The target is protein-L-isoaspartate O-methyltransferase, an enzyme that helps repair proteins damaged by isoaspartate formation; the sequence used here may be one domain of it. Every structure and every verdict on binding below is computed, a prediction drawn from a modelled interface, and nothing has been measured.

Target sequence: MGSKELIKRLKEEGWLKTPRIIKAFQQIDRSIFLPDELKRFAWVDEPLPIGRGQTISAPHMVARMTELLRPGRQDKVLEVGAGSGYQAAILSKLVKEVITIELEPELAKRARENLKKAGCRNVRVLQGDGSKGYPEEAPYDKIIVTCACPEIPEELVRQLKEGGRIVIPVGGPGYQVLTLGIKEKGKLRLERYGACVFVPLRH

The site is mostly one stretch of the target's surface, from Glu37 through the loop to Pro47 and into the strand residues Leu48 and Pro49. Thr55, Val197, Met1 and the helix residue Arg9 lie at its edges. It mixes greasy surface (Leu38, Phe41, Val44, Pro47, Leu48, Pro49) with charge: Glu37 and Glu46 are acidic, Arg9 and Arg40 basic.

The binder is a 70-residue minibinder.

Starting binder sequence: QTAADRWAELLEKKHDAKSKEERRRVIREIRRLFKENGIDDDELFREAMESDEGRARIFEILLEQERANQ

Two of its helices do most of the work. On helix 1, the binder's Ala4 and Ala8 rest on the target's Phe41, Asp5 forms a salt bridge with Arg40, Leu11 touches Glu46, and Glu12 pairs with Arg9. On helix 4, Arg55 forms a salt bridge with Glu46, Ala56 sits on Pro47 and Leu48, Phe59 covers Phe41, Leu48 and Pro49, and Glu60 lies against Pro49. Further along, Leu63 meets Leu38, Glu66 pairs with Arg40, and Arg67 pairs with Glu37. This design is the first running best.

Trial 1 makes the mutation Leu11Ile on helix 1, and the variant is far less likely to bind, by the model. The running best stays. Leu11 lies against the target's Glu46, and Ile11 still does, so the direct contact doesn't account for so large a drop. The one other change is that the binder's Asp52 now sits close to Glu46, which may add some repulsion between like charges.

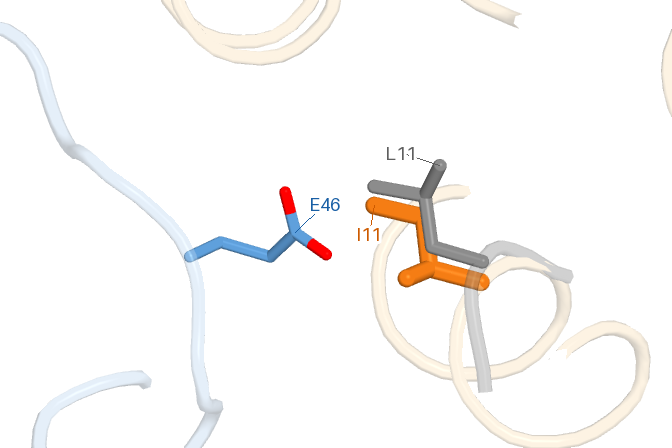
Leu11Ile beside the target's Glu46, with the old side chain in gray, the new one in orange and the target in blue. These views use one predicted model apiece and draw its polar contacts as dashes; the text follows the consensus of the predictions, so the two can differ.

Trial 2 combines Leu11Lys, His15Glu and Ala56Tyr. The predicted effect is strongly negative, and the running best is kept. Before the change, Leu11 touches Glu46, His15 lies on Arg9 and hydrogen-bonds to the target's Glu13, and Ala56 sits on Pro47 and Leu48. The variant's placement is too uncertain for its new contacts to be read. Tyrosine is much bulkier than alanine and may not fit at position 56, but the trial can't separate the three mutations.

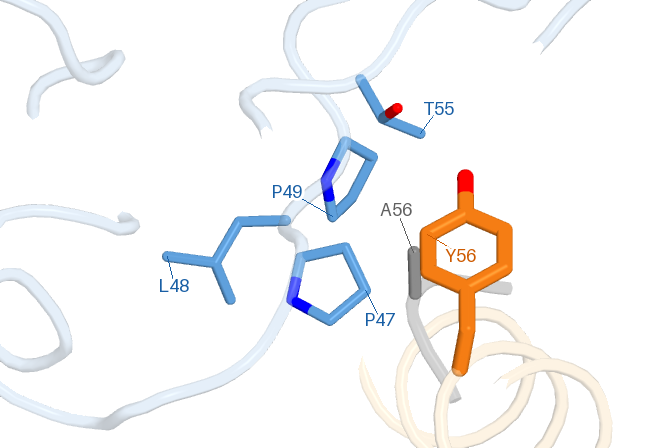
Ala56Tyr near the target's Pro47, Leu48, Pro49 and Thr55.

Trial 3 is the single mutation Thr2Ser, in the loop ahead of helix 1. It leaves predicted binding essentially unchanged, so the running best stands. Thr2 hydrogen-bonds to the target's Arg40, and Ser2 does the same. Both side chains carry a hydroxyl, which probably explains why the swap matters so little.

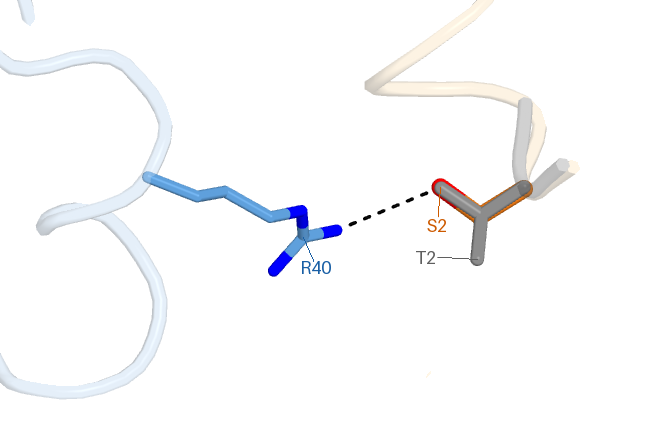
Thr2Ser at the target's Arg40.

Trial 4 brings together Ala8Met, Asp52Glu and Glu53Lys, and gives a much poorer predicted binder; the running best carries on. Ala8 fits against Phe41 and Val44, Asp52 rests on Pro47, and Glu53 only grazes Val197. The model doesn't settle on a reliable arrangement for the variant. Methionine's extra length at position 8 may crowd the helix against the target, though either of the other mutations could share the blame.

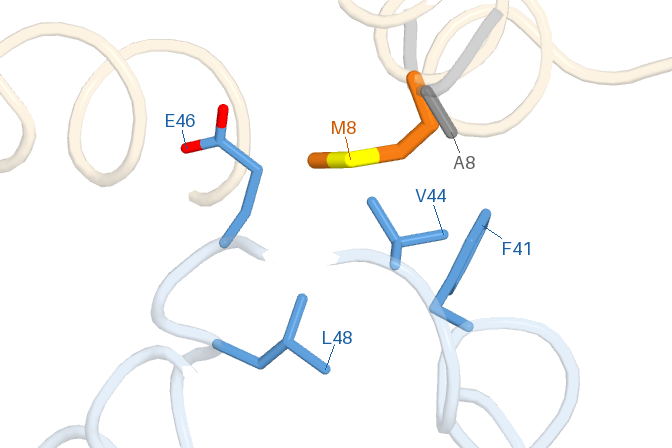
Ala8Met near the target's Phe41, Val44, Glu46 and Leu48.

Trial 5 tests Ala8Trp, Ser51Val and Glu60Tyr together, and is predicted to weaken binding severely. The running best is unchanged. The residues replaced are Ala8 on Phe41 and Val44, Ser51 on Val197, and Glu60 on Pro49. Again no trustworthy pose emerges. Two small or modest side chains give way to large aromatic ones, so crowding is a reasonable suspicion, but it remains unproven.

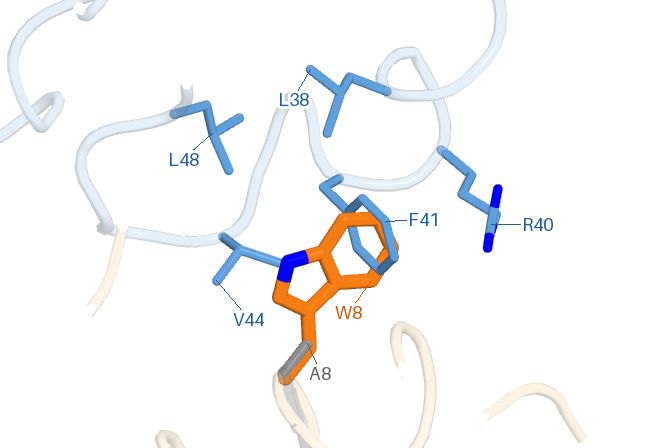
Ala8Trp, laid onto the earlier design's pose, near the target's Leu38, Arg40, Phe41, Val44 and Leu48.

Trial 6 joins three helix 4 mutations, Ala56Ser, Glu60Leu and Glu66Gln, and the result is less likely to bind, by the model. The running best remains in place. Ser56 keeps the contacts with Pro47 and Leu48 and adds a hydrogen bond to Thr55, while Leu60 still lies on Pro49. The visible loss is at position 66, where Glu66 pairs with Arg40 and Gln66 has no lasting contact. Losing that charge is the likeliest reason, though not an isolated one.

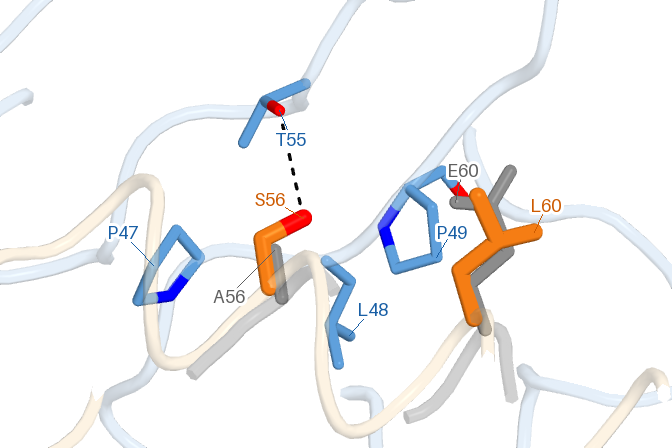
Ala56Ser and Glu60Leu near the target's Pro47, Leu48, Pro49 and Thr55.

Trial 7 introduces Glu12Tyr, Asp16Tyr and Leu63Phe, and by the model the variant is much less likely to bind. It isn't carried forward. Glu12 forms a salt bridge with the target's Arg9, Asp16 comes near the same arginine, and Leu63 sits on Leu38. The variant's own interface can't be read with confidence. Replacing two acids beside a basic residue removes favorable charge, which may contribute.

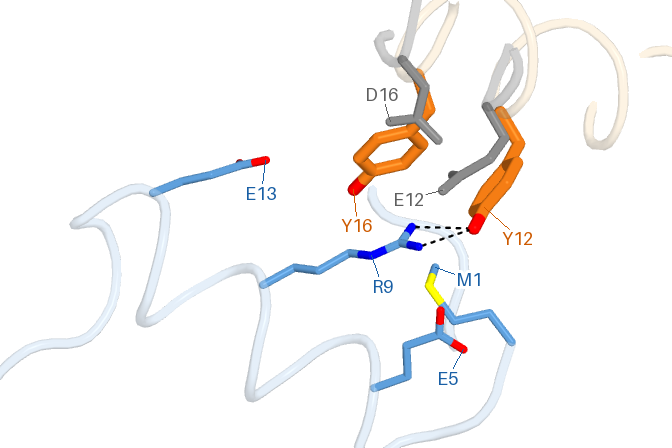
Glu12Tyr and Asp16Tyr near the target's Met1, Glu5, Arg9 and Glu13.

Trial 8 combines Ala3Val, Asp5Glu and Leu11Val on helix 1. The predicted effect is strongly negative, and the running best holds. Ala3 has no lasting contact with the target, Asp5 forms a salt bridge with Arg40, and Leu11 touches Glu46. Asp5Glu preserves the charge, so charge alone can't explain the fall. With the new pose unclear, the cause stays open.

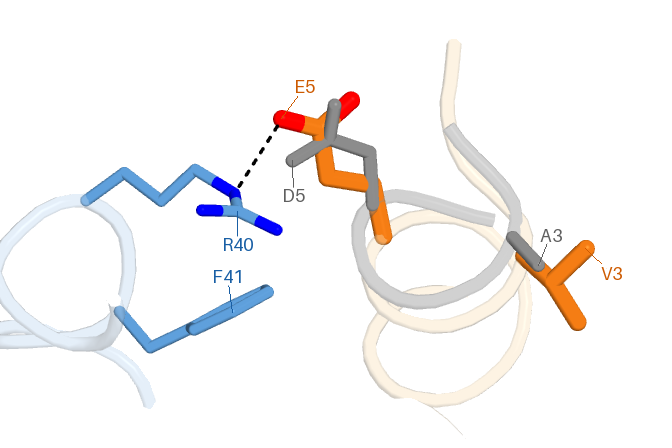
Asp5Glu and Ala3Val near the target's Arg40 and Phe41.

Trial 9 pairs Ala4Leu and Ala8Gly on helix 1 with Asp41Ser in a loop, and makes a better predicted binder. It becomes the running best. Leu4 reaches both Leu38 and Phe41, where Ala4 touched only Phe41. Gly8 gives up the contact with Val44 and merely grazes Phe41, and position 41 has no lasting contact before or after. Leu63 also gains Glu37, while Ala56 loses Leu48. The larger greasy side chain at position 4 probably helps, but the three mutations arrive together.

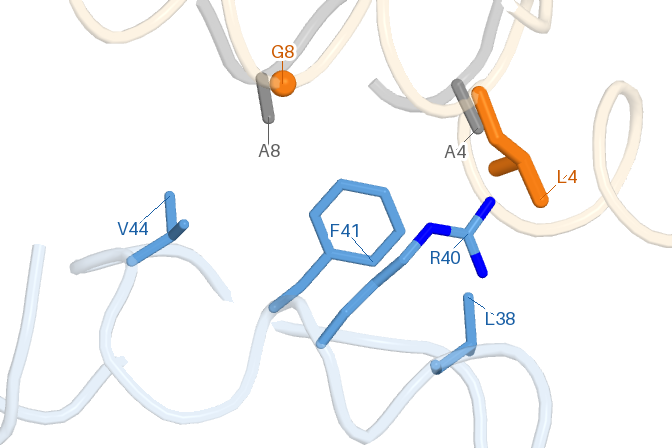
Ala4Leu and Ala8Gly near the target's Leu38, Arg40, Phe41 and Val44.

Trial 10 makes one mutation, Ala56Val on helix 4, which is predicted to strengthen binding. This variant is the new running best. Ala56 touches only Pro47, whereas Val56 reaches Pro47, Pro49 and Thr55. The fuller greasy side chain likely covers this patch better. Elsewhere, Arg67 now also lies against Glu37, and Phe59 lets go of Glu46.

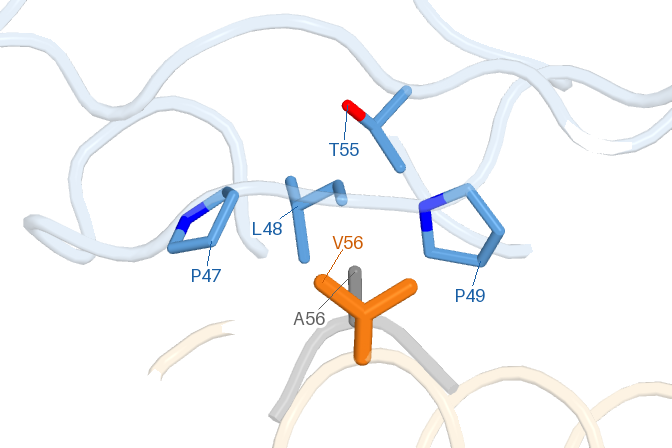
Ala56Val near the target's Pro47, Leu48, Pro49 and Thr55.

Trial 11 changes Phe59Val on helix 4 and yields a poorer predicted binder, leaving the running best as it was. Phe59 spans Phe41, Leu48 and Pro49. Val59 holds on to Leu48 and Pro49 and picks up Leu38, but it loses Phe41. Because this mutation stands alone, the drop belongs to position 59, and the likely reason is that valine is too small to replace the aromatic ring.

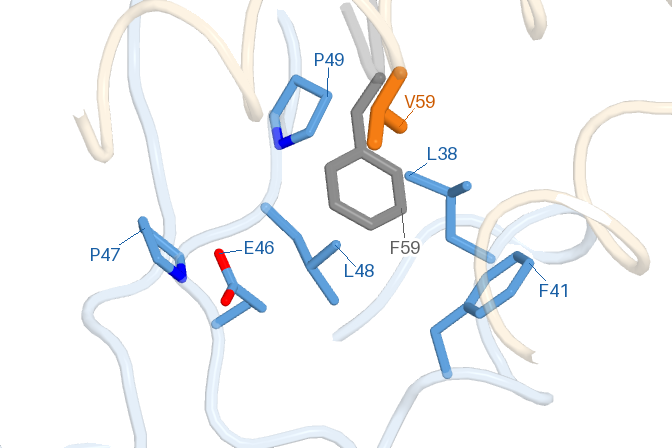
Phe59Val near the target's Leu38, Phe41, Glu46, Pro47, Leu48 and Pro49.

Trial 12 sets Asp52Leu, Arg55Glu and Phe59Met together on helix 4, with a large predicted loss of binding. The running best is retained. Asp52 rests on Pro47 but sits close to the like-charged Glu46, Arg55 forms a salt bridge with Glu46, and Phe59 covers the greasy patch. The variant has no dependable pose. Arg55Glu would set acid against acid at Glu46, a plausible source of trouble, though the trial doesn't isolate it.

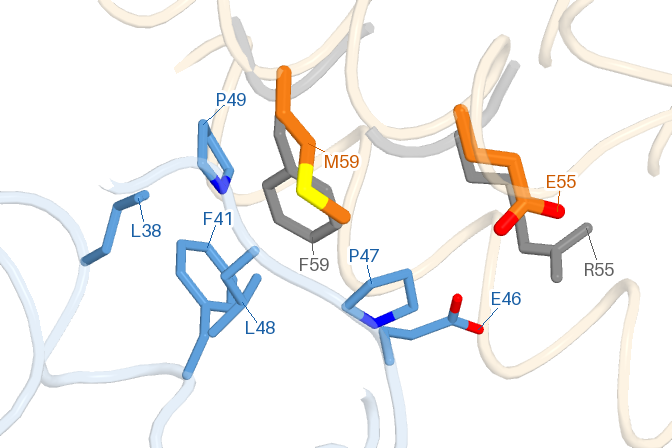
Phe59Met and Arg55Glu near the target's Leu38, Phe41, Glu46, Pro47, Leu48 and Pro49.

Trial 13 makes Gly8Ala, Leu11Ile and Val56Ala, and predicted binding comes out about level. The running best is not replaced. Ala8 regains a fuller contact with Phe41, Ile11 still touches Glu46, and Ala56 shrinks back to Pro47 alone. Phe59 regains Glu46, while Asp16 loses a salt bridge with Arg9. Gains and losses may offset one another, so the level result says little about any single position.

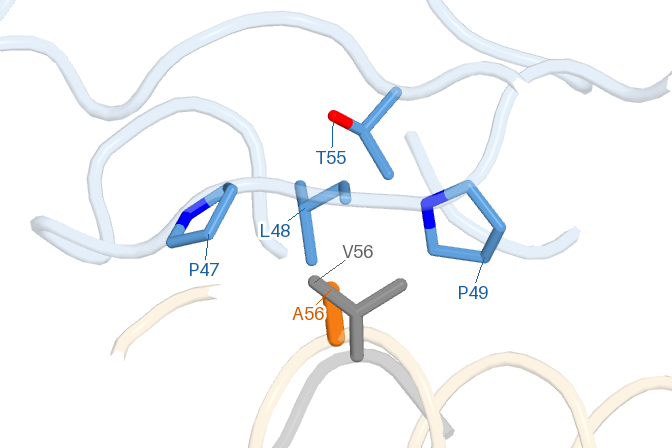
Val56Ala near the target's Pro47, Leu48, Pro49 and Thr55.

Trial 14 combines His15Asn with Arg24Gln and Arg28Glu on helix 2, and is predicted to weaken binding. The running best continues. His15 lies on Arg9 and hydrogen-bonds to the target's Arg9 and Glu13; Asn15 only grazes Arg9 and Glu46. Glu12's salt bridge with Arg9 and Arg67's packing on Glu37 also go. The helix 2 positions have no lasting target contact in either design, so the weaker contact at position 15 is the more visible clue.

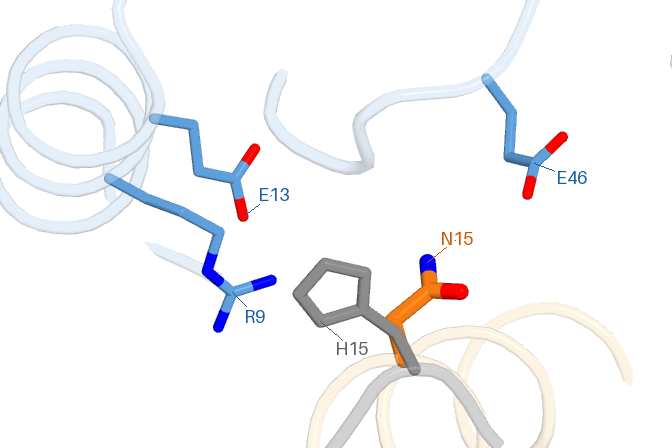
His15Asn near the target's Arg9, Glu13 and Glu46.

Trial 15 makes Asp16Ala, Glu60Ile and Arg67Lys, and the variant is more likely to bind, by the model. It takes over as the running best. Ala16 gives up a salt bridge with Arg9, Ile60 stays on Pro49, and Lys67 still lies on Glu37 but without the salt bridge. His15's side chain now hydrogen-bonds to Glu46 and to the backbone of the target's Asp45, though it leaves Arg9. Thr2 loses Arg40 and Leu4 loses Leu38. A greasy residue against Pro49 may be part of the gain, but the trial credits no single mutation.

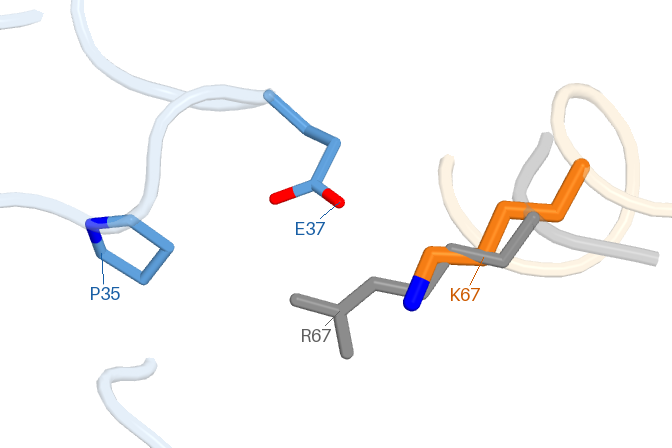
Arg67Lys near the target's Pro35 and Glu37.

Trial 16 tests Leu4Met, Leu11Ala and Lys67Ile, and the predicted effect is strongly negative. The running best is not displaced. Leu4 sits on Phe41, Leu11 on Glu46 and Lys67 on Glu37, and none of the replacements can be placed reliably. Lys67Ile removes a positive charge beside an acid, which may hurt, but the contributions can't be divided.

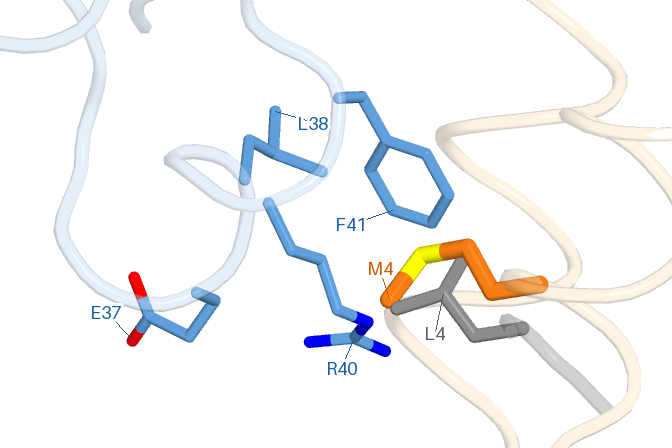
Leu4Met near the target's Glu37, Leu38, Arg40 and Phe41.

Trial 17 combines Phe59Tyr, Ile60Glu and Lys67Arg, and is a far poorer predicted binder, so the running best is kept. Tyr59 and Glu60 hold their predecessors' contacts, and Arg67 even regains the salt bridge with Glu37. Thr2 and Leu4 recover Arg40 and Leu38. Against that, Leu11 loses Glu46 and Glu12 loses Met1 and Val44. Added polarity over the greasy patch may matter, but the contacts don't fully explain so large a fall.

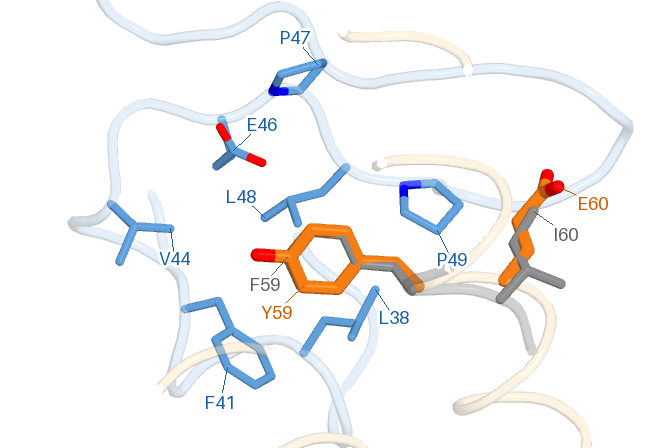
Phe59Tyr and Ile60Glu near the target's Leu38, Phe41, Val44, Glu46, Pro47, Leu48 and Pro49.

The overall best is the design from trial 15, predicted to bind far better than the starting one. It carries Ala4Leu, Ala8Gly, Asp16Ala, Asp41Ser, Ala56Val, Glu60Ile and Arg67Lys.

Final binder sequence: QTALDRWGELLEKKHAAKSKEERRRVIREIRRLFKENGIDSDELFREAMESDEGRVRIFIILLEQEKANQ

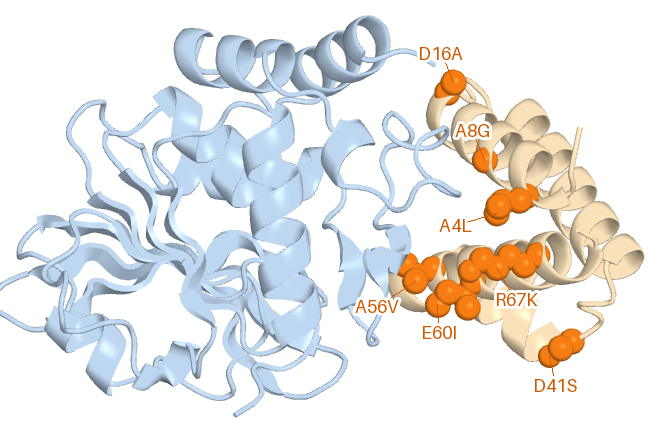
The whole final complex, target in pale blue and binder in pale orange, with the side chains that differ from the start as orange spheres.

What the predictions favor is a greasy center with matched charges around it. Helix 4 carries the clearest lessons. Position 59 wants phenylalanine over Phe41, Leu48 and Pro49: valine alone is worse, and methionine and tyrosine fall in mixed trials. Position 56 suits valine, a gain seen in isolation, although returning to alanine alongside two other mutations costs nothing clear. Position 60 appears to suit isoleucine against Pro49, but every test there is mixed, and leucine appears in a losing set.

On helix 1, leucine at position 4 goes with a gain over Phe41, and position 8 seems to need a small residue, glycine or alanine. Leucine is the safe choice at position 11: isoleucine alone is strongly unfavorable in the starting design, yet tolerated within a later combination. His15 is worth keeping for its polar contacts with the target's Asp45 and Glu46.

For charge, the modelled interface keeps Asp5 and Glu66 facing Arg40, Arg55 facing Glu46, and a basic residue at position 67 facing Glu37. Lysine is the choice there in the best design, though no trial tests it alone. Not every salt bridge is essential, since the best design drops Asp16's link to Arg9. What to avoid is bulk at position 8, a smaller side chain at position 59, and acid placed against Glu46; the first and last of these rest on mixed trials and deserve testing one mutation at a time.